# Side-chain substitutions in an antibody Fv modelled against a lactococcin 972 family bacteriocin

The target was a lactococcin 972 family bacteriocin from the Terrabacteria group, possibly a single domain of it. The site combined the strands around a glycine-rich stretch with neighbouring loops bearing several arginines. All structures and binding outcomes described here were computed rather than measured.

Target sequence: MGLSLVAVCIPTSANAEEVGGWSENEGNYLNPNVVLPRATVKHTGKRETKNISGTTNSRAHGWTTWQGVRHYTTAQMERYYTGKVVTTSGRKYGTSGTEAISPWFKPAYGEDTAAARTYYGR

Starting Fv: VH: QVQLQQSGTELKKPGASVKISCKATGYTDTNYNIEWIKQRPGHGLEWIGEIQVRNGNTNYNENFKGKATFTANTSSNTVYMQLSSLTSEDSAVYYCARFSDEEDGLYWGQGTLVTVSA VL: DIVMTQSQKFMSTSVGDRVSVTCKASQNVLNSVAWYQEKPGQSPKTLIYSASSRASGVPDRFTGSASGTDFTLTITNVQSEDLAEYFCQQNLIAPLTFGGGTKLEIK

A model of the two together, with the target as the first chain:
Amino acid sequence: MGLSLVAVCIPTSANAEEVGGWSENEGNYLNPNVVLPRATVKHTGKRETKNISGTTNSRAHGWTTWQGVRHYTTAQMERYYTGKVVTTSGRKYGTSGTEAISPWFKPAYGEDTAAARTYYGR
Amino acid sequence: QVQLQQSGTELKKPGASVKISCKATGYTDTNYNIEWIKQRPGHGLEWIGEIQVRNGNTNYNENFKGKATFTANTSSNTVYMQLSSLTSEDSAVYYCARFSDEEDGLYWGQGTLVTVSA
Amino acid sequence: DIVMTQSQKFMSTSVGDRVSVTCKASQNVLNSVAWYQEKPGQSPKTLIYSASSRASGVPDRFTGSASGTDFTLTITNVQSEDLAEYFCQQNLIAPLTFGGGTKLEIK
């Protein structure tokens, strides 16, 4: 009904604590100062490619296993250097395993490709 | 807008089994998880477990292992829960639900009433 | 298993009042707590996620707060349509667990 003024401009989920991720250049990593619960998390990310109508399309694909801990995986293509998100899976939540697949990204003529990145958290 | 449509009311005898369906509509991605939740009158809500629709992987609450079995038909975007060896303790409303991609809370199906009586 | 305790099973209030529904977790849940509203004849609906974030379309008179393992849903300016049962849920550690519920009656 009435417009609610929320101090948060546009958040991802407030409890979404990104714990780590994967990129082609870094491989798997944990964010600085992250304290993990007892359960060990396992994360895998990769870039996938496919020719679609003569153009190499790319997507990000990620998997996380964090048994008994509800968590998410996100897969997305991001502009190299700027980090602007061009395709994203959104957050895919689960309590044992999660899998995220971004939409295919097709660079326009002369456009640089984008980086494949995956993220996970709670 | 995502909707979860469950199959209708079931009346069963003790010792029988029942299979409840949960179909997602308004949603083209099959890469999500479905939660199953039991609500008995006066006994609150119990999480039964979770199934990944895309690959069929499951995580059961220990209290429901051997009672509940989840399966998925990815092509129809439908998951199923089967309850075996029914007793009066299985009389409840059963919900399927999924967590929102943006809001860390559940979107619930309409519920399926299962009544077990002699 | 993490136990979520709603010690108040029933609460009675009047239109225009402020009411608080409480929920205690048996251990740290990192604010991974949701509040659900179940109106008569309807499926549960998310009001609050992540302890204090309001779900889309939920009036700002519903607020969530946390102090350690104590979680509170506060309803200000209570309306007649707030007649419902309210459940907390922790969603950090499987099995995911719910509070026992608090039924709010509007006089």

Residues are numbered sequentially along each chain. Binder residues are marked VH or VL, and unmarked residues belong to the target. Each trial was made on, and compared with, the best design so far, called the template.

## Trial 1

The first substitution was VH Arg54→Lys in CDR-H2, where the arginine formed a salt bridge with target Glu99. Computed binding fell sharply, and the complex could no longer be modelled with confidence. Positive charge alone was apparently insufficient; arginine's broad, flat end group may have mattered.

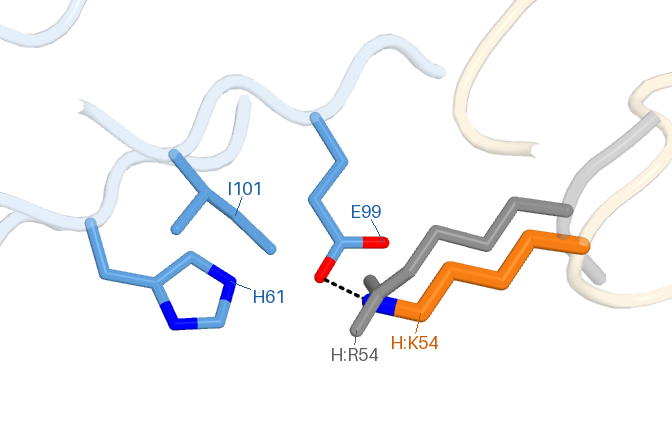
VH Arg54→Lys near target His61, Glu99 and Ile101, with the old side chain gray, the new one orange and target residues blue. Throughout, dashed lines are the polar contacts of just the one model drawn; the text goes by what most predictions agree on, which may be fewer bonds.

## Trial 2

VL Ala94→Leu enlarged a CDR-L3 residue that lay against target Gly68 and Thr95 and shared a backbone hydrogen bond with Gly68. The variant ranked far worse. No reliable binding arrangement emerged, perhaps because leucine could not fit where the two backbones met.

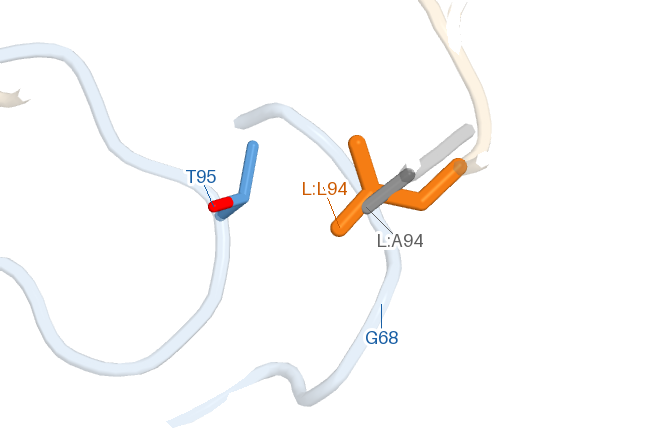
VL Ala94→Leu beside target Gly68 and Thr95.

## Trial 3

VL Ile93→Leu altered the adjacent residue, which rested on target Val69. The result was expected to be a stronger binder and became the template. Leucine kept that contact, while VH Asp101 gained packing against Lys92 and VL Ala94 lost it against Thr95. Moving the branch away from the backbone may have eased the loop's fit.

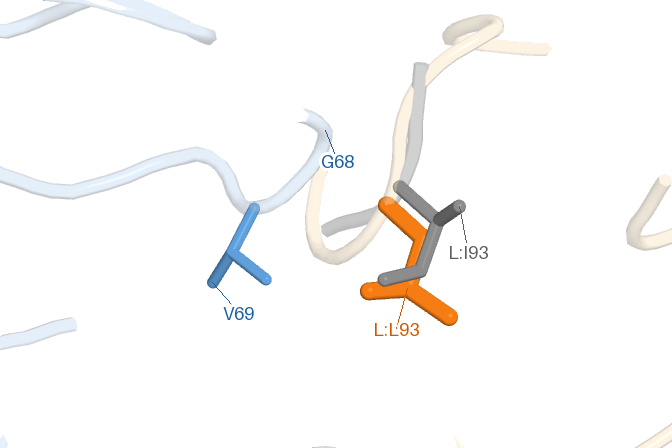
VL Ile93→Leu with target Gly68 and Val69.

## Trial 4

VH Arg54→Trp removed a side chain that both lay against target Glu99 and paired with its charge. Computed binding was essentially unchanged, and the template was retained. Tryptophan covered Thr98 and Glu99, so its large, flat surface possibly compensated for the missing salt bridge.

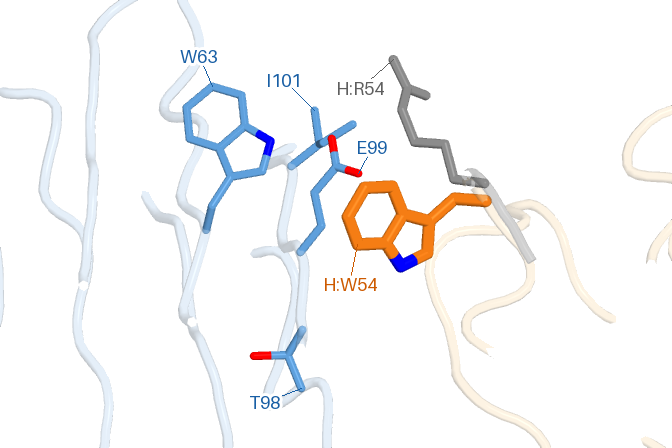
VH Arg54→Trp among target Trp63, Thr98, Glu99 and Ile101.

## Trial 5

VL Leu92→Ile changed a CDR-L3 residue whose backbone was hydrogen-bonded to that of target Arg70. This was expected to hurt binding greatly and was discarded. The bond survived and VL Ala94 regained Thr95, so the contacts did not explain the loss. Branching next to the backbone may have strained the loop.

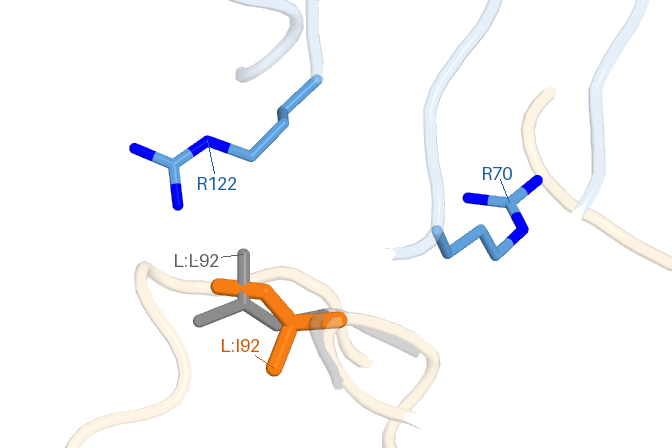
VL Leu92→Ile with target Arg70 and Arg122.

## Trial 6

In CDR-H1, VH Asp29→Asn neutralised a residue that only grazed target Lys92 in this template. The variant ranked about the same and was not kept. Asparagine made no lasting contact, suggesting that the charge had contributed little here.

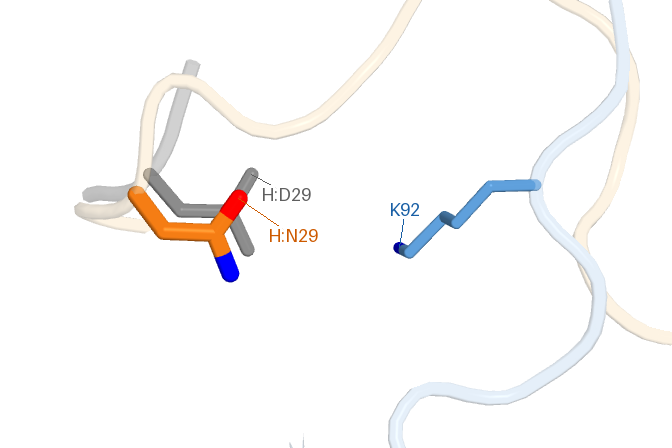
VH Asp29→Asn near target Lys92.

## Trial 7

VH Arg54→His was combined with VL Ser53→Leu in CDR-L2. The arginine had its salt bridge to target Glu99, whereas the serine had no consistent partner. Computed binding dropped steeply.

Histidine touched and hydrogen-bonded to Glu99, and leucine brushed Ser13 and Ala14. However, VH Asn33, VH Trp47 and VH Phe99 lost contacts with Gly97, Thr95 and Tyr93, respectively. Histidine may have been too small to replace arginine, though neither substitution was tested alone.

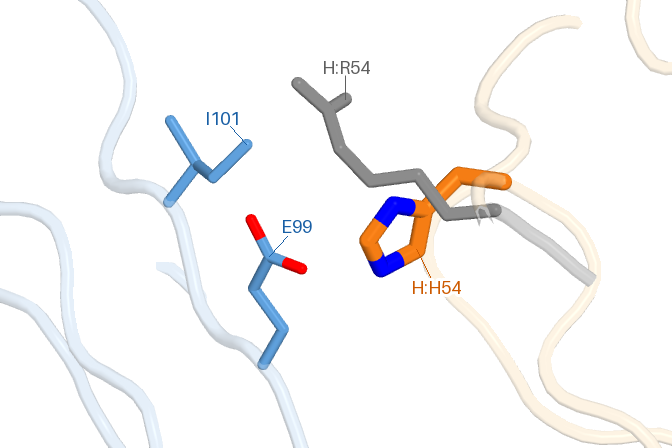
VH Arg54→His with target Glu99 and Ile101.

## Trial 8

VH Asp29→Asn, at the fringe of target Lys92, returned alongside VH Arg54→Tyr, at the salt bridge to Glu99. The pair was expected to be a much weaker binder.

Asparagine skimmed Lys92, tyrosine merely rested on Glu99, and VH contacts with Gln67, Thr95 and Gly97 disappeared. Since the asparagine alone had been neutral, tyrosine was the likelier cause, offering neither arginine's charge nor tryptophan's breadth.

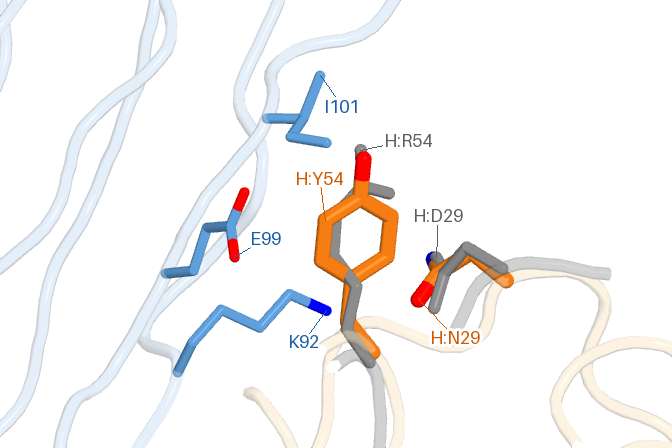
VH Arg54→Tyr and VH Asp29→Asn with target Lys92, Glu99 and Ile101.

## Trial 9

VL Leu30→Met replaced a CDR-L1 residue in marginal contact with target Arg122. The ranking hardly moved, and leucine stayed. Methionine found no stable partner, consistent with a peripheral position indifferent to this hydrophobic exchange.

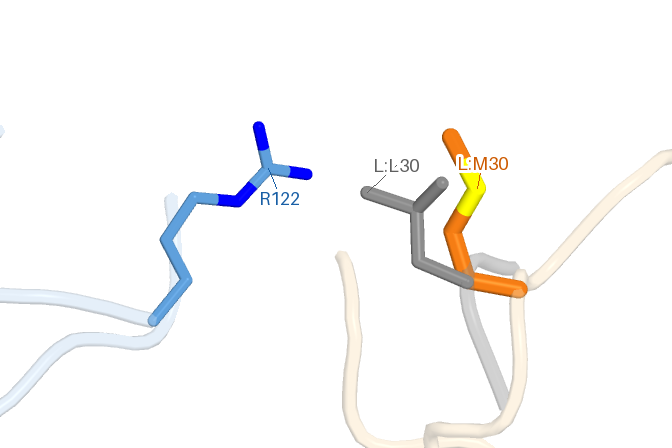
VL Leu30→Met near target Arg122.

## Trial 10

VH Asp104→Tyr in CDR-H3 was paired with VL Ser50→Trp in CDR-L2. The aspartate had formed a salt bridge with target Arg70 and touched Tyr93; the serine had no persistent contact in this template. Computed binding stayed level, so neither was adopted.

Tyrosine lay against Arg70 and Tyr93, tryptophan reached Arg122, and the VL Asn91 backbone gained a hydrogen bond to Arg70. These additions may have offset the lost charge pair.

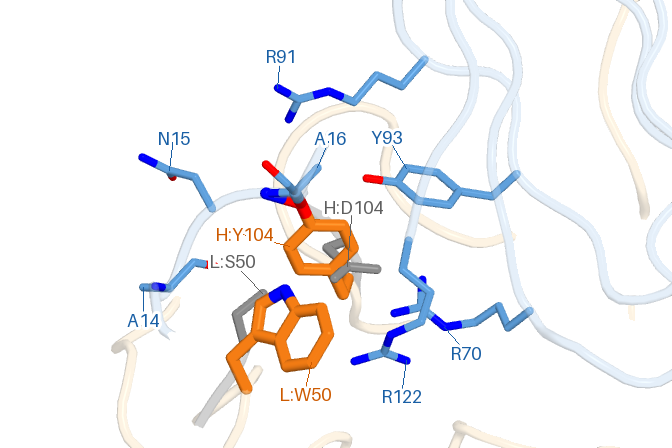
VH Asp104→Tyr and VL Ser50→Trp with target Asn15, Arg70, Arg91, Tyr93 and Arg122.

## Trial 11

VL Asn91→Glu introduced an acid at a CDR-L3 position that lay against target Arg70. Computed binding went up, and the variant became the template.

Glutamate kept the packing and added a salt bridge to Arg70, the probable source of the gain. VH Phe99 and VH Asp101 also engaged target Arg91, the latter through a salt bridge and a hydrogen bond, although VH contacts with Gln67, Thr95 and Gly97 were lost.

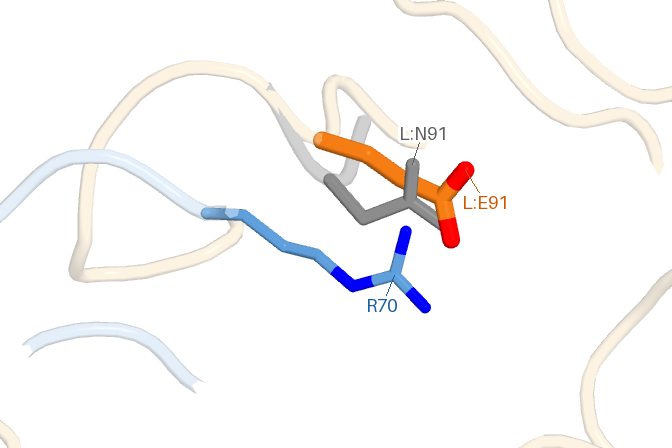
VL Asn91→Glu beside target Arg70.

## Trial 12

VL Leu30→Arg and VL Glu91→Arg were made together. The leucine by then touched target Val35, Pro37 and Arg122, and the glutamate paired with Arg70. The design ranked far worse.

VL Arg30 formed a salt bridge with Glu17 but sat near Arg122, while VL Arg91 faced Arg70. The Fv shifted, losing contacts with target Arg91 and Arg122. Repulsion between like charges was a plausible cause, but the two effects could not be separated.

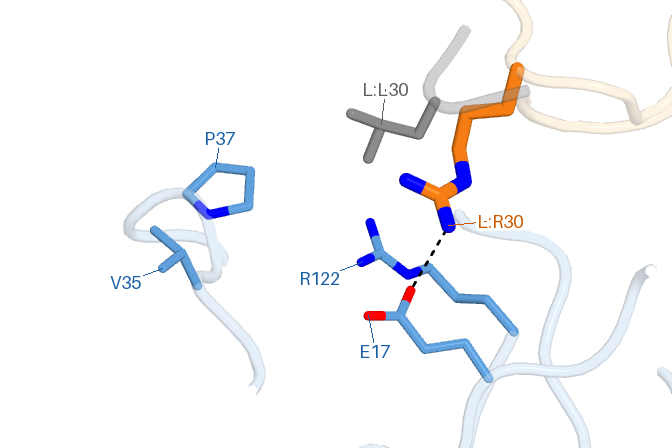
VL Leu30→Arg among target Glu17, Val35, Pro37 and Arg122.

## Trial 13

VH Asn55→Lys changed a CDR-H2 residue just within reach of target Glu99. It was expected neither to help nor to hurt, and was left out. Lysine only brushed Trp63 and Glu99, forming no salt bridge, and gains and losses elsewhere appeared to cancel.

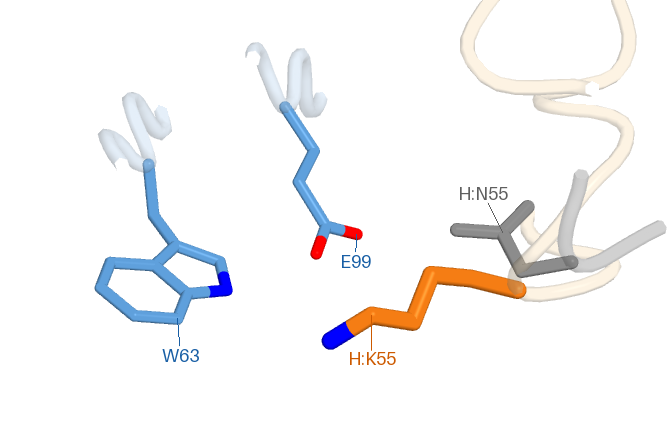
VH Asn55→Lys near target Trp63 and Glu99.

## Trial 14

VH Asn31→Ser in CDR-H1 accompanied VH Gln52→Leu in CDR-H2. The asparagine had hydrogen-bonded to the backbone of target Glu99 and, through its own backbone, to Lys92; the glutamine had bonded to the Gly97 backbone. The design ranked better and became the template.

Serine settled against Glu99 and Ile101, while leucine lightly touched Gly97, Thr98 and Glu99. Hydrogen bonds appeared from VH Tyr27 to Lys92, and from VH Asn33 and VH Glu50 to the backbones of Gly97 and Ser96. VH Asp104 lost a salt bridge, and VL Leu30 some packing. The pair may have let VH sit more snugly on the strand, but neither could be credited individually.

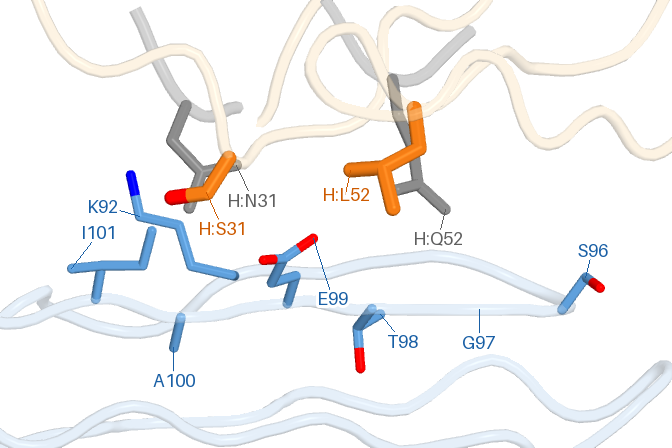
VH Asn31→Ser and VH Gln52→Leu with target Lys92 and the stretch from Ser96 to Ile101.

## Trial 15

VH Arg54→Glu was joined by VH Phe99→Ala in CDR-H3. The arginine, though near target Arg59, had paired with Glu99 and touched Ile101; the phenylalanine had rested on Arg91 and Tyr93. Computed binding went down substantially, and the template stood.

Glutamate confronted the like charge of Glu99, and alanine retained only Tyr93. VH Asp101 switched its salt bridge from Arg91 to Lys92, and VH Tyr27 lost its hydrogen bond. Repulsion and lost aromatic packing could each have contributed.

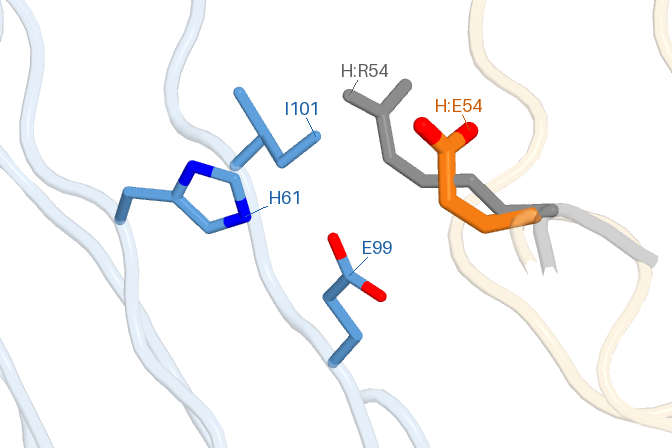
VH Arg54→Glu with target His61, Glu99 and Ile101.

## The resulting design

The best design, from trial 14, carried VL Ile93→Leu, VL Asn91→Glu, VH Asn31→Ser and VH Gln52→Leu. It was expected to be a far stronger binder than the starting Fv, and its interface was modelled with confidence.

Final Fv: VH: QVQLQQSGTELKKPGASVKISCKATGYTDTSYNIEWIKQRPGHGLEWIGEILVRNGNTNYNENFKGKATFTANTSSNTVYMQLSSLTSEDSAVYYCARFSDEEDGLYWGQGTLVTVSA VL: DIVMTQSQKFMSTSVGDRVSVTCKASQNVLNSVAWYQEKPGQSPKTLIYSASSRASGVPDRFTGSASGTDFTLTITNVQSEDLAEYFCQQELLAPLTFGGGTKLEIK

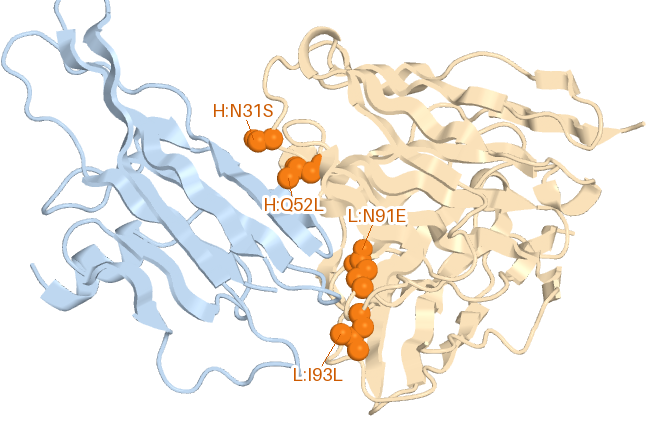
The final complex, with the target pale blue, the binder pale orange and side chains that differ from the start as orange spheres.

## What the predictions favoured

At the target's basic residues, the predictions favoured acidic partners, most clearly glutamate at VL 91 opposite Arg70. VH Asp101 and VH Phe99 supplied charge and packing at Arg91. CDR-L3 fitted the Gly68–Arg70 loop best with leucines at VL 92 and VL 93 and a small alanine at VL 94.

Along target Tyr93–Gly97, the polar VH Asn33, VH Glu50 and VH Asn59 provided hydrogen bonds, although these positions were never varied. Serine at VH 31 and leucine at VH 52 were preferred as a pair. Opposite target Glu99, VH 54 favoured arginine and tolerated tryptophan.

The clearest substitutions to avoid were lysine at VH 54, isoleucine at VL 92 and leucine at VL 94. Evidence from paired substitutions also argued against histidine, tyrosine or glutamate at VH 54, removing the VH Phe99 ring, and placing positive charges beside target Arg70 and Arg122.